Q: The target is an NTF2-related export protein from Caenogastropoda: MAPPEPELKDKAEQADQAAKAFSDLYYEYFDKKRHAIKNLYHDSANLIWNGRAVSGKDAIVKFLEELPTSYTNLSSLDSQPVTESAFEGQTTVVVSTFGLVKYQDNKTQSFYQTFILSSQANVWKIVSDNYRFLEASSGAGT

The starting minibinder is: EILRRYLEALRRFFFPFLFYIPGRPVPFYRRIQLDDGSSLKVFYIIYPDGTIYFEIEEFPRRR

Computed backbone of the complex, before any changes:
Amino acid sequence: MAPPEPELKDKAEQADQAAKAFSDLYYEYFDKKRHAIKNLYHDSANLIWNGRAVSGKDAIVKFLEELPTSYTNLSSLDSQPVTESAFEGQTTVVVSTFGLVKYQDNKTQSFYQTFILSSQANVWKIVSDNYRFLEASSGAGT
Amino acid sequence: EILRRYLEALRRFFFPFLFYIPGRPVPFYRRIQLDDGSSLKVFYIIYPDGTIYFEIEEFPRRR
């Protein structure tokens, strides 16, 4: 019998709480306060949006502000604590979200998004952001 | 019964993106919103030998 170490669950629980709080704030900003979303990105963050790379906070914010108004409903939220060995002693959490988003044209789409979050001075910032629309099995061009 | 509901929910969702750590257990959480308004919170550990530990907790519908 090898019961799980309490520390493993404690670390995962801390990541879960941070991920929940962050994702609630992120999509509130994304859907309702898009201008403020700049406050959530690290200066050197990168975004991959459906395969398109956008580097740096200023470029990312400009890209996001050009998107239509959105309404997001999450179906799942996953979180994993990452050891500091990968990021020089920073507290790092990987967050993945899946759900539905409806942009101003009323077309509802499934999407999947992965964040790498880093805590610095007790402030969580996005270091990496990967966003993908999930298309039907037959796929649509473009 | 709770396991069955979880397995049915998996059909609709992607598996989480995991940072795999050689030689170390990988703990993580998954929160799943179900169609009936209830939700699941699942704690996982993936061990280096491929063993998967998990705990499933169900929460009733929110208003």
């Amino acid at each position: 019998m090898a019961p799980p170490e309490p520390e493993l669950k404690d670390k995962a629980e801390q990541a879960d709480q941070a991920a929940k709080a962050f994702s609630d704030l992120y999509y509130e900003y994304f859907d309702k306060k898009r201008h403020a979303i700049k406050n959530l990105y690290h200066d050197s963050a990168n975004l991959i949006w459906n395969g398109r790379a956008v580097s740096g906070k200023d470029a990312i914010v400009k890209f996001l502000e050009e998107l239509p108004t959105s309404y997001t409903n999450l179906s799942s939220l996953d979180s994993q604590p990452v050891t500091e060995s990968a990021f020089e002693g920073q507290t790092t959490v990987v967050v993945s979200t899946f759900g539905l988003v409806k942009y101003q044209d009323n077309k509802t789409q499934s999407f999947y998004q992965t964040f790498i979050l880093s805590s610095q001075a007790n402030v969580w910032k996005i270091v990496s952001d990967n966003y993908r629309f999930l298309e039907a099995s037959s796929g649509a061009g473009t | 019964e709770i396991l069955r509901r979880y397995l049915e929910a998996l059909r609709r969702f992607f598996f989480p993106f995991l940072f795999y750590i050689p030689g170390r257990p990988v703990p993580f959480y998954r929160r799943i919103q179900l169609d009936d308004g209830s939700s699941l919170k699942v704690f996982y550990i993936i061990y280096p030998d491929g063993t998967i530990y998990f705990e499933i907790e169900e929460f009733p519908r929110r208003r």

All structures and effects here are computed, not measured, with each effect coming from a comparison of predicted interfaces.

What happens when the binder's Phe28, in its first strand, changes to Leu?

A: The predicted effect is negative. Leu still rests against the target's Gln80, but the binder's Phe19 loses its contact with target Ile116. The aromatic ring may support this region better than a smaller side chain.

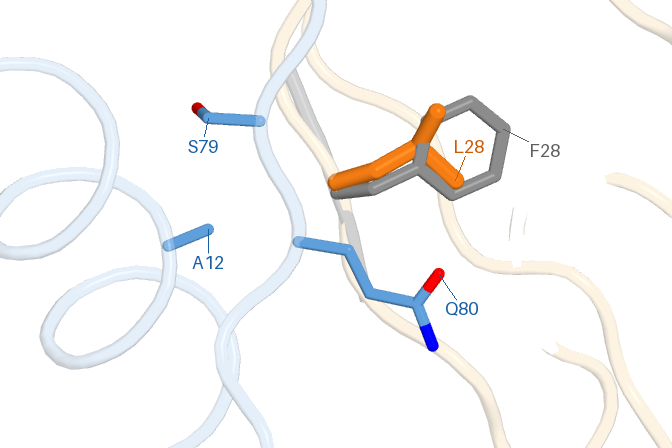
Phe28 to Leu near target Ala12, Ser79 and Gln80, with the old side chain gray, the new one orange and target residues blue. In every panel, a dashed line is a polar contact in that particular model; the discussion ignores those that don't recur across predictions.

Q: And the neighboring Tyr29 to Arg?

A: Computed binding goes down. Tyr lies across Ala12, Glu13 and Asp16 on the target's helix and hydrogen-bonds to Glu13. Arg keeps the backbone pairing with target Ser79 and forms a salt bridge to Glu13, but no longer packs against that residue. Nonpolar coverage may matter more here than a complementary charge.

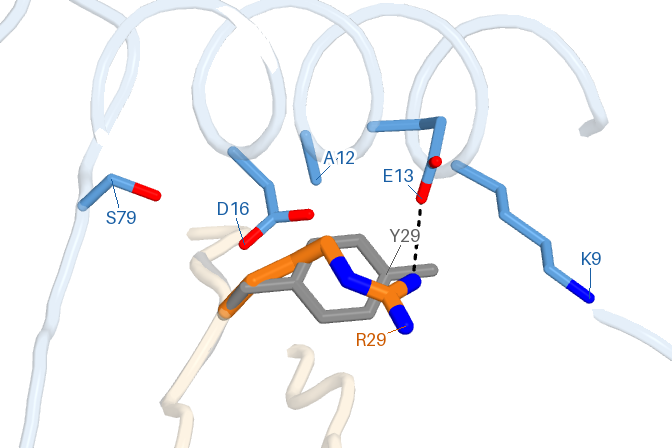
Tyr29 to Arg beside target Ala12, Glu13, Asp16 and Ser79.

Q: What about Tyr29 to Glu, Arg30 to Thr and Arg31 to Tyr together?

A: This design is far inferior by the score, and its placement on the target is uncertain. It removes the salt bridges from Arg30 to target Asp78 and from Arg31 to target Asp16, while adding an acid near the target's Glu13 and Asp16. Any of these could contribute.

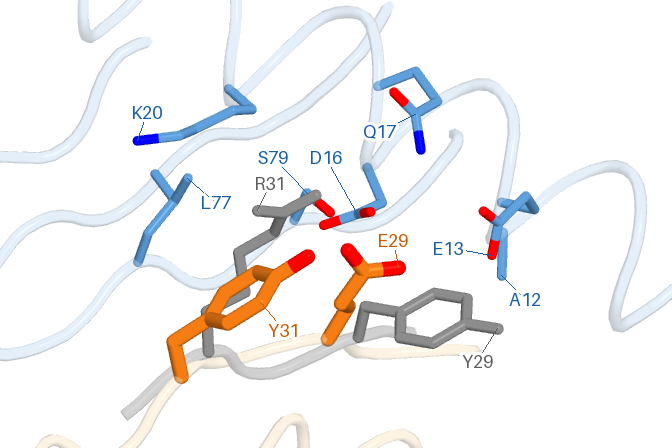
Tyr29 to Glu and Arg31 to Tyr, overlaid on the earlier pose near target Glu13, Asp16, Lys20 and Leu77.

Q: Does Arg12 to Lys, in the binder's helix, matter?

A: The predicted effect is about neutral. Arg only grazes the target's Phe98, and Lys makes no consistent contact, so little seems to be at stake.

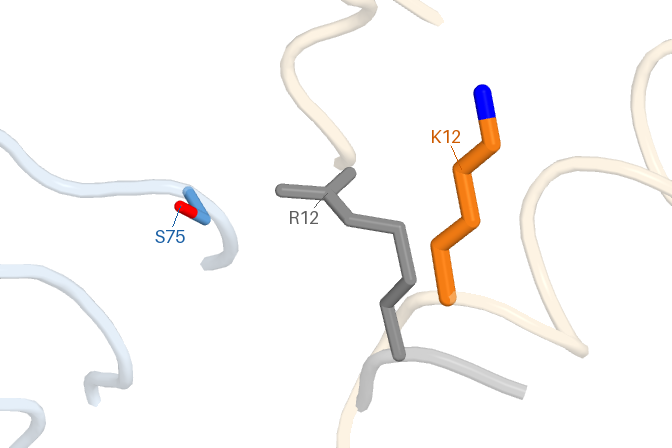
Arg12 to Lys near target Ser75.

Q: How about Pro16 to Asn, in the loop after that helix?

A: Computed binding holds roughly steady. Pro sits against the target's Asp78, whereas Asn finds no lasting partner. That contact appears dispensable.

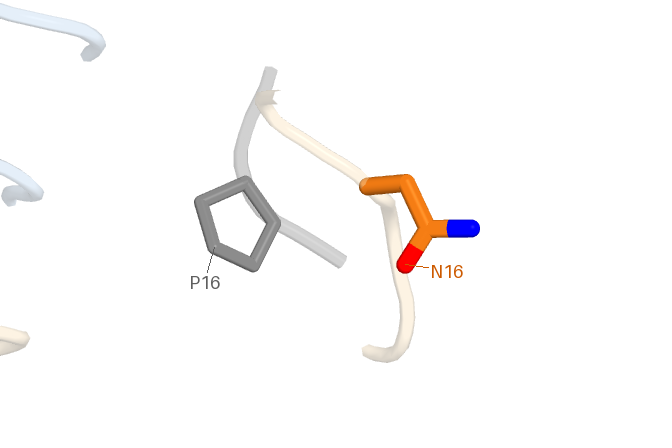
Pro16 to Asn, with the old binder overlaid on the new pose and no target residue close enough to draw.

Q: What comes of combining Leu18 to Phe, Tyr29 to Asp and Glu55 to Asn?

A: The combination is computed to be highly unfavorable, with no reliable bound arrangement. In the current lead, loop residue Leu18 just brushes target Gln80, and Glu55, in the third strand, forms a salt bridge with target Lys9. Asp29 would face the acidic part of the target's helix, so repulsion is plausible, though the replacements cannot be separated.

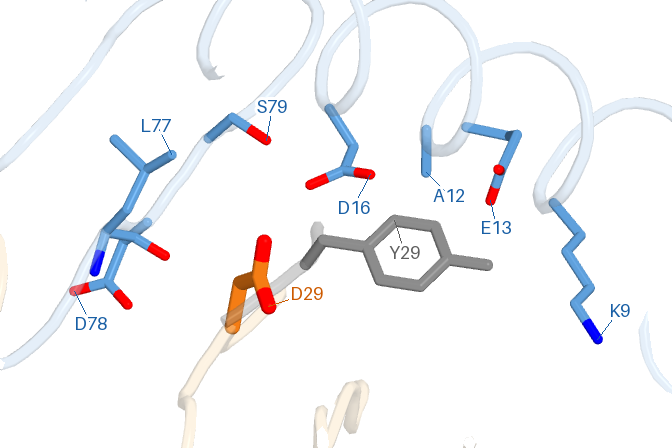
Tyr29 to Asp, overlaid on the earlier pose near target Ala12, Glu13, Asp16 and Ser79.

Q: And Pro25 to Arg, just before the first strand?

A: It is predicted to destabilize the complex. Arg keeps Pro's contact with target Leu8 and adds a salt bridge to Glu5. Meanwhile, the binder's Phe19 trades packing on Ile116 for packing on Asp78 and Gln80. Losing proline's rigidity may reshape the loop at a cost the new charge pair cannot repay.

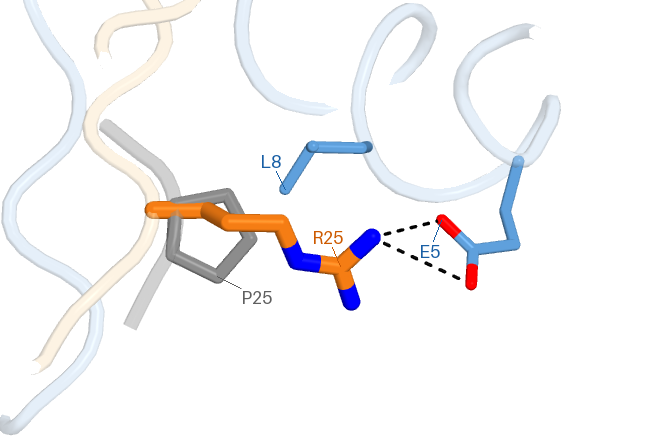
Pro25 to Arg beside target Glu5 and Leu8.

Q: How does a design with Phe28 to Asn, Arg31 to Gln and Phe43 to Ile fare?

A: Computed binding goes down sharply, and no trustworthy pose emerges. The design gives up the ring against target Gln80, the charge paired with target Asp16, and the second-strand ring against target Lys9 and Ala12. Their individual shares are unknown.

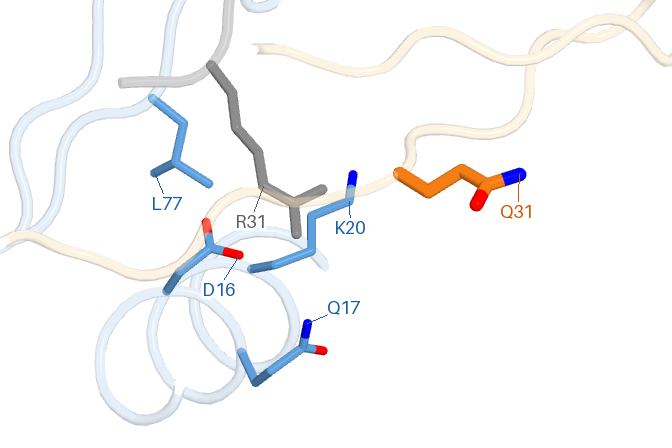
Arg31 to Gln, overlaid on the earlier pose near target Asp16, Gln17, Lys20 and Leu77.

Q: What about Tyr29 to Phe, Phe43 to Leu and Glu55 to Asp?

A: The design is about level by the score. Phe29 covers the same target residues as Tyr, without the hydrogen bond to Glu13. Leu43 retains Lys9 but loses Ala12, and the shorter Asp55 drops the salt bridge to Lys9. Neither lost polar interaction looks essential, although opposing effects could cancel.

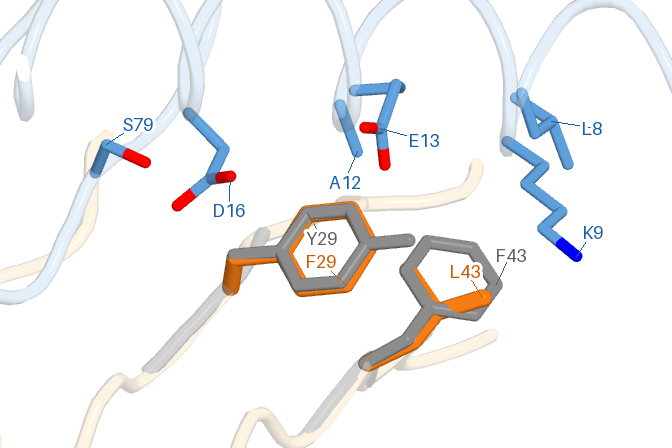
Tyr29 to Phe and Phe43 to Leu near target Lys9, Ala12, Glu13 and Asp16.

Q: What do Phe14 to Pro, Phe19 to Ile and Lys41 to Arg do together?

A: The predicted effect is positive, and this design becomes the current lead. In the loop, Phe14 touched target Leu134, whereas Pro settles against Phe98 and Tyr112 on the target's sheet. Ile19 keeps the backbone hydrogen bond to Gln80 and the contact with Val94, but loses Ile116. In the second strand, Arg41 preserves the salt bridges to Glu13 and Asp16.

The binder's Phe17 and Leu18 also gain packing on Val94 and Gln80, respectively. A better-seated loop is a possible explanation, but no single replacement can be credited.

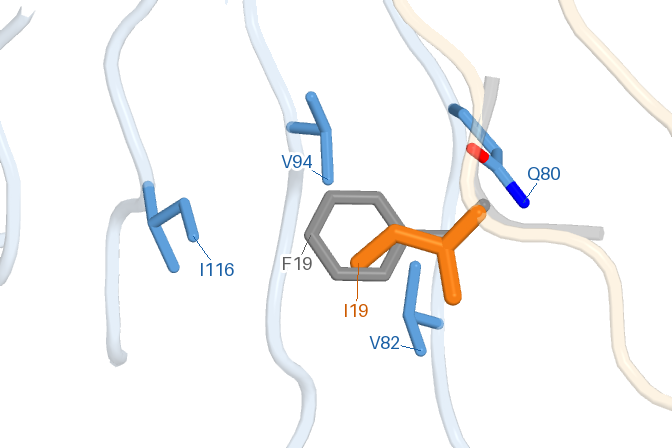
Phe19 to Ile among target Gln80, Val82, Val94 and Ile116.

Q: On that background, what does Tyr29 to Ile do?

A: Computed binding goes up, so Ile29 joins the current lead. It still packs against target Ala12, Glu13 and Asp16 and pairs with the backbone of Ser79, while the binder's Phe43 now reaches target Leu8. The gain comes despite losing the hydrogen bond to Glu13, Arg41's salt bridge to Glu13 and Phe17's contact with Val94. Ile favors strand geometry, and its compact, nonpolar shape may fit the target's helix better.

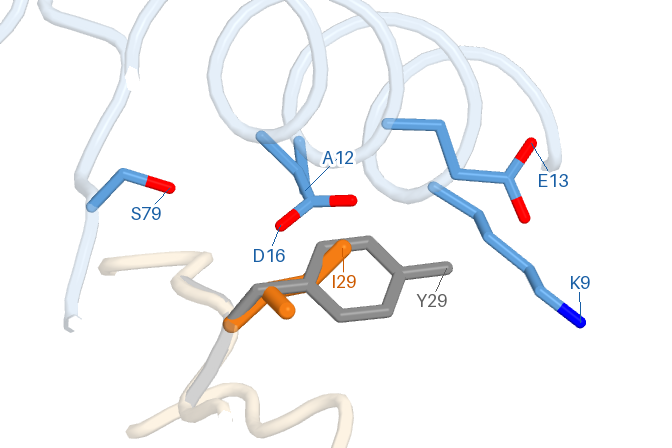
Tyr29 to Ile beside target Ala12, Glu13, Asp16 and Ser79.

Q: And Arg41 to Gln?

A: Computed binding hardly moves, and Arg stays. The salt bridge to target Asp16 gives way to a glancing contact. It may be expendable because the binder's Arg31 also pairs with Asp16.

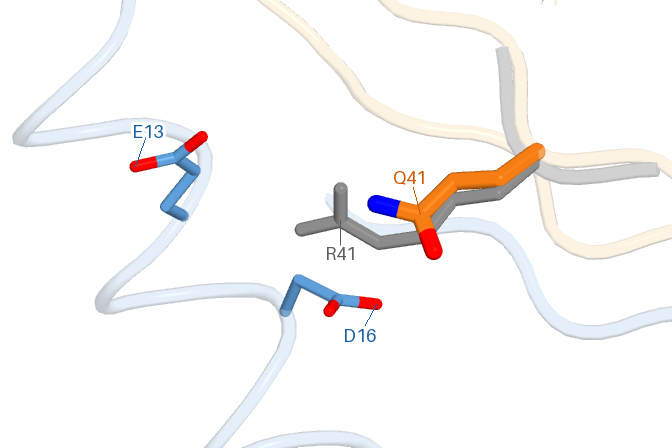
Arg41 to Gln near target Glu13 and Asp16.

Q: What about Phe17 to Ala, Pro27 to Val and Asp35 to Glu?

A: Together they are computed to be unfavorable. Ala17 keeps the backbone hydrogen bond to target Tyr112 but loses the ring's packing on Thr114. Val27, in the first strand, touches target Leu8 as Pro did, and loop position 35 has no regular target contact either way. The missing ring is a plausible cause, but so is the loss of proline.

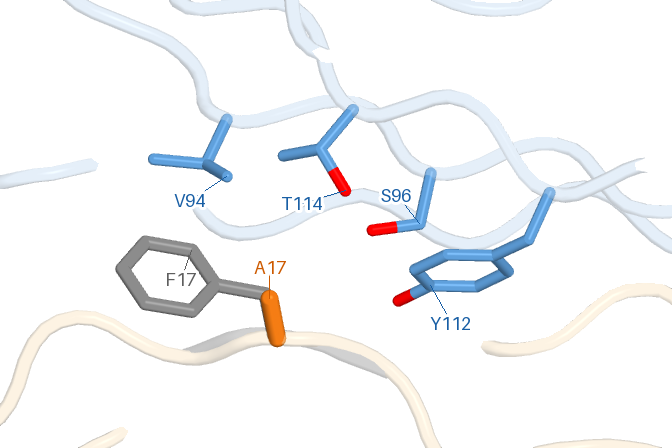
Phe17 to Ala near target Val94, Ser96, Tyr112 and Thr114.

Q: How does Arg30 to Asn fare?

A: The predicted effect is strongly negative. Asn still lies against target Asp78, but offers a neutral hydrogen bond in place of the salt bridge. The return of the Phe17 contact with Val94 and the Arg41 bridge to Glu13 does not compensate. This single replacement suggests that a long, positive side chain is especially valuable here.

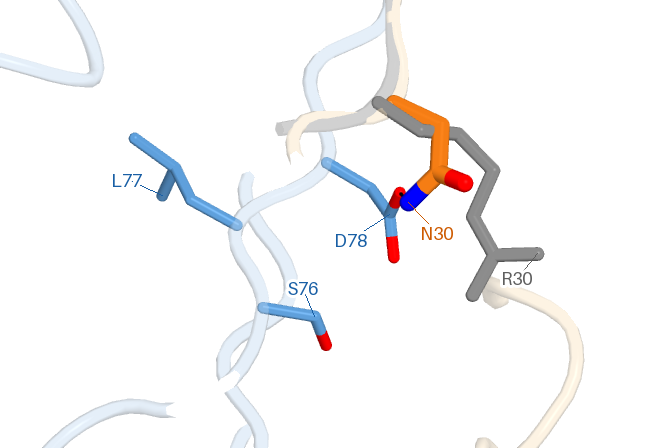
Arg30 to Asn beside target Ser76, Leu77 and Asp78.

Q: And Pro14 to Leu?

A: Leu is inferior by the score. It retains target Tyr112 but loses Phe98, while the binder's Arg41 regains its bridge to Glu13. Proline's ring may hold the loop in a shape that suits this aromatic patch.

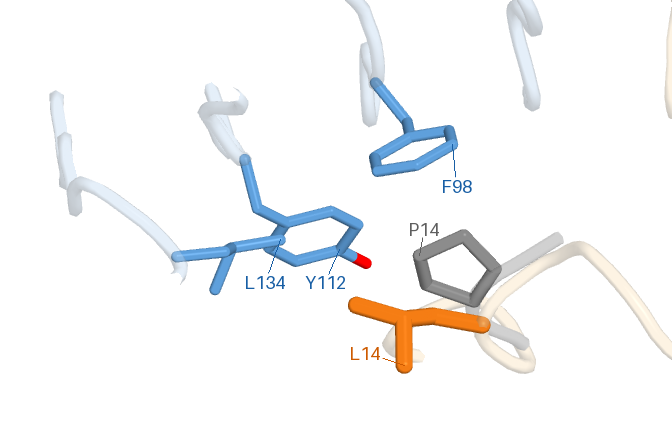
Pro14 to Leu near target Phe98, Tyr112 and Leu134.

Q: What happens with Pro27 to Val, Ile52 to Arg and Arg63 to Gln?

A: They are predicted to destabilize the complex. Val27 again touches target Leu8, but the binder's Ile45 loses its contact there. Position 52, in the third strand, goes from no steady contact to skimming target Met1, and terminal position 63 stays unengaged. Both designs containing Val27 fall behind, which casts suspicion on it without isolating it.

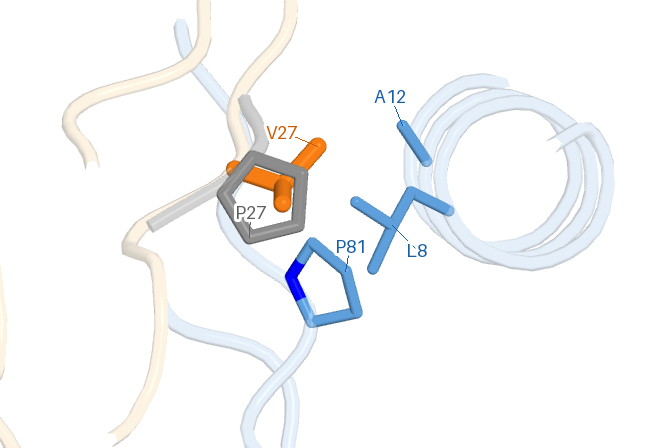
Pro27 to Val near target Leu8, Ala12 and Pro81.

Q: What about Pro14 to Ile?

A: Computed binding goes down. Ile keeps target Phe98 and Tyr112 and adds Leu134, so the contacts do not explain the drop. Taken with the Leu result, this suggests that proline's backbone constraint matters more than extra nonpolar bulk.

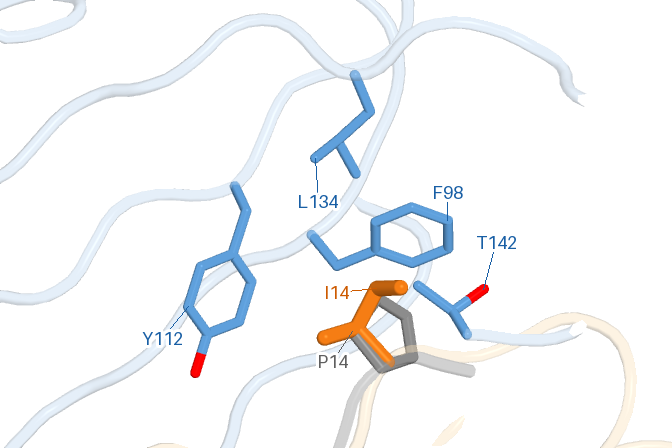
Pro14 to Ile near target Phe98, Tyr112 and Leu134.

Q: Which design comes out best overall?

A: The one carrying Phe14 to Pro, Phe19 to Ile, Tyr29 to Ile and Lys41 to Arg. It is far superior to the start by the score, and its interface is predicted with confidence.

Its sequence is: EILRRYLEALRRFPFPFLIYIPGRPVPFIRRIQLDDGSSLRVFYIIYPDGTIYFEIEEFPRRR

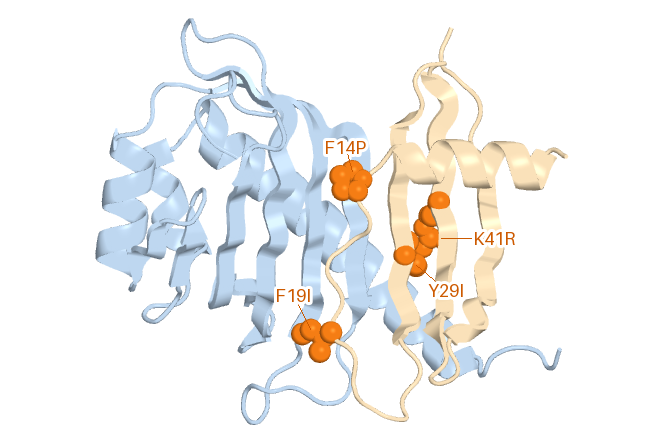
The final complex, with the target pale blue, the binder pale orange and the changed side chains as orange spheres.

Q: What does this target want from a binder?

A: The predictions favor a strand whose positions 29, 31 and 33 pair with the backbone of target Ser79, Leu77 and Ser75. Position 29 does best with compact, nonpolar Ile against the target's helix. Arg30 facing target Asp78 has the clearest support among the charged residues, and Phe28 is preferred to Leu against Gln80. Arg31 facing Asp16 also looks worth keeping, though it is only changed in combinations.

Along the target's sheet, the predictions favor a loop with Pro14 against Phe98 and Tyr112, and probably with nonpolar Phe17 and Ile19 against Thr114 and Val94. Near target Leu8, they favor Pro25 and, less certainly, Pro27, with Phe43 and Ile45 adding nonpolar cover. Binder positions 12, 16 and 41 appear tolerant.

The predictions argue against a charge at position 29, a neutral residue such as Asn at 30, and replacing Pro14 or Pro25 with larger side chains, even when that adds a contact or a salt bridge.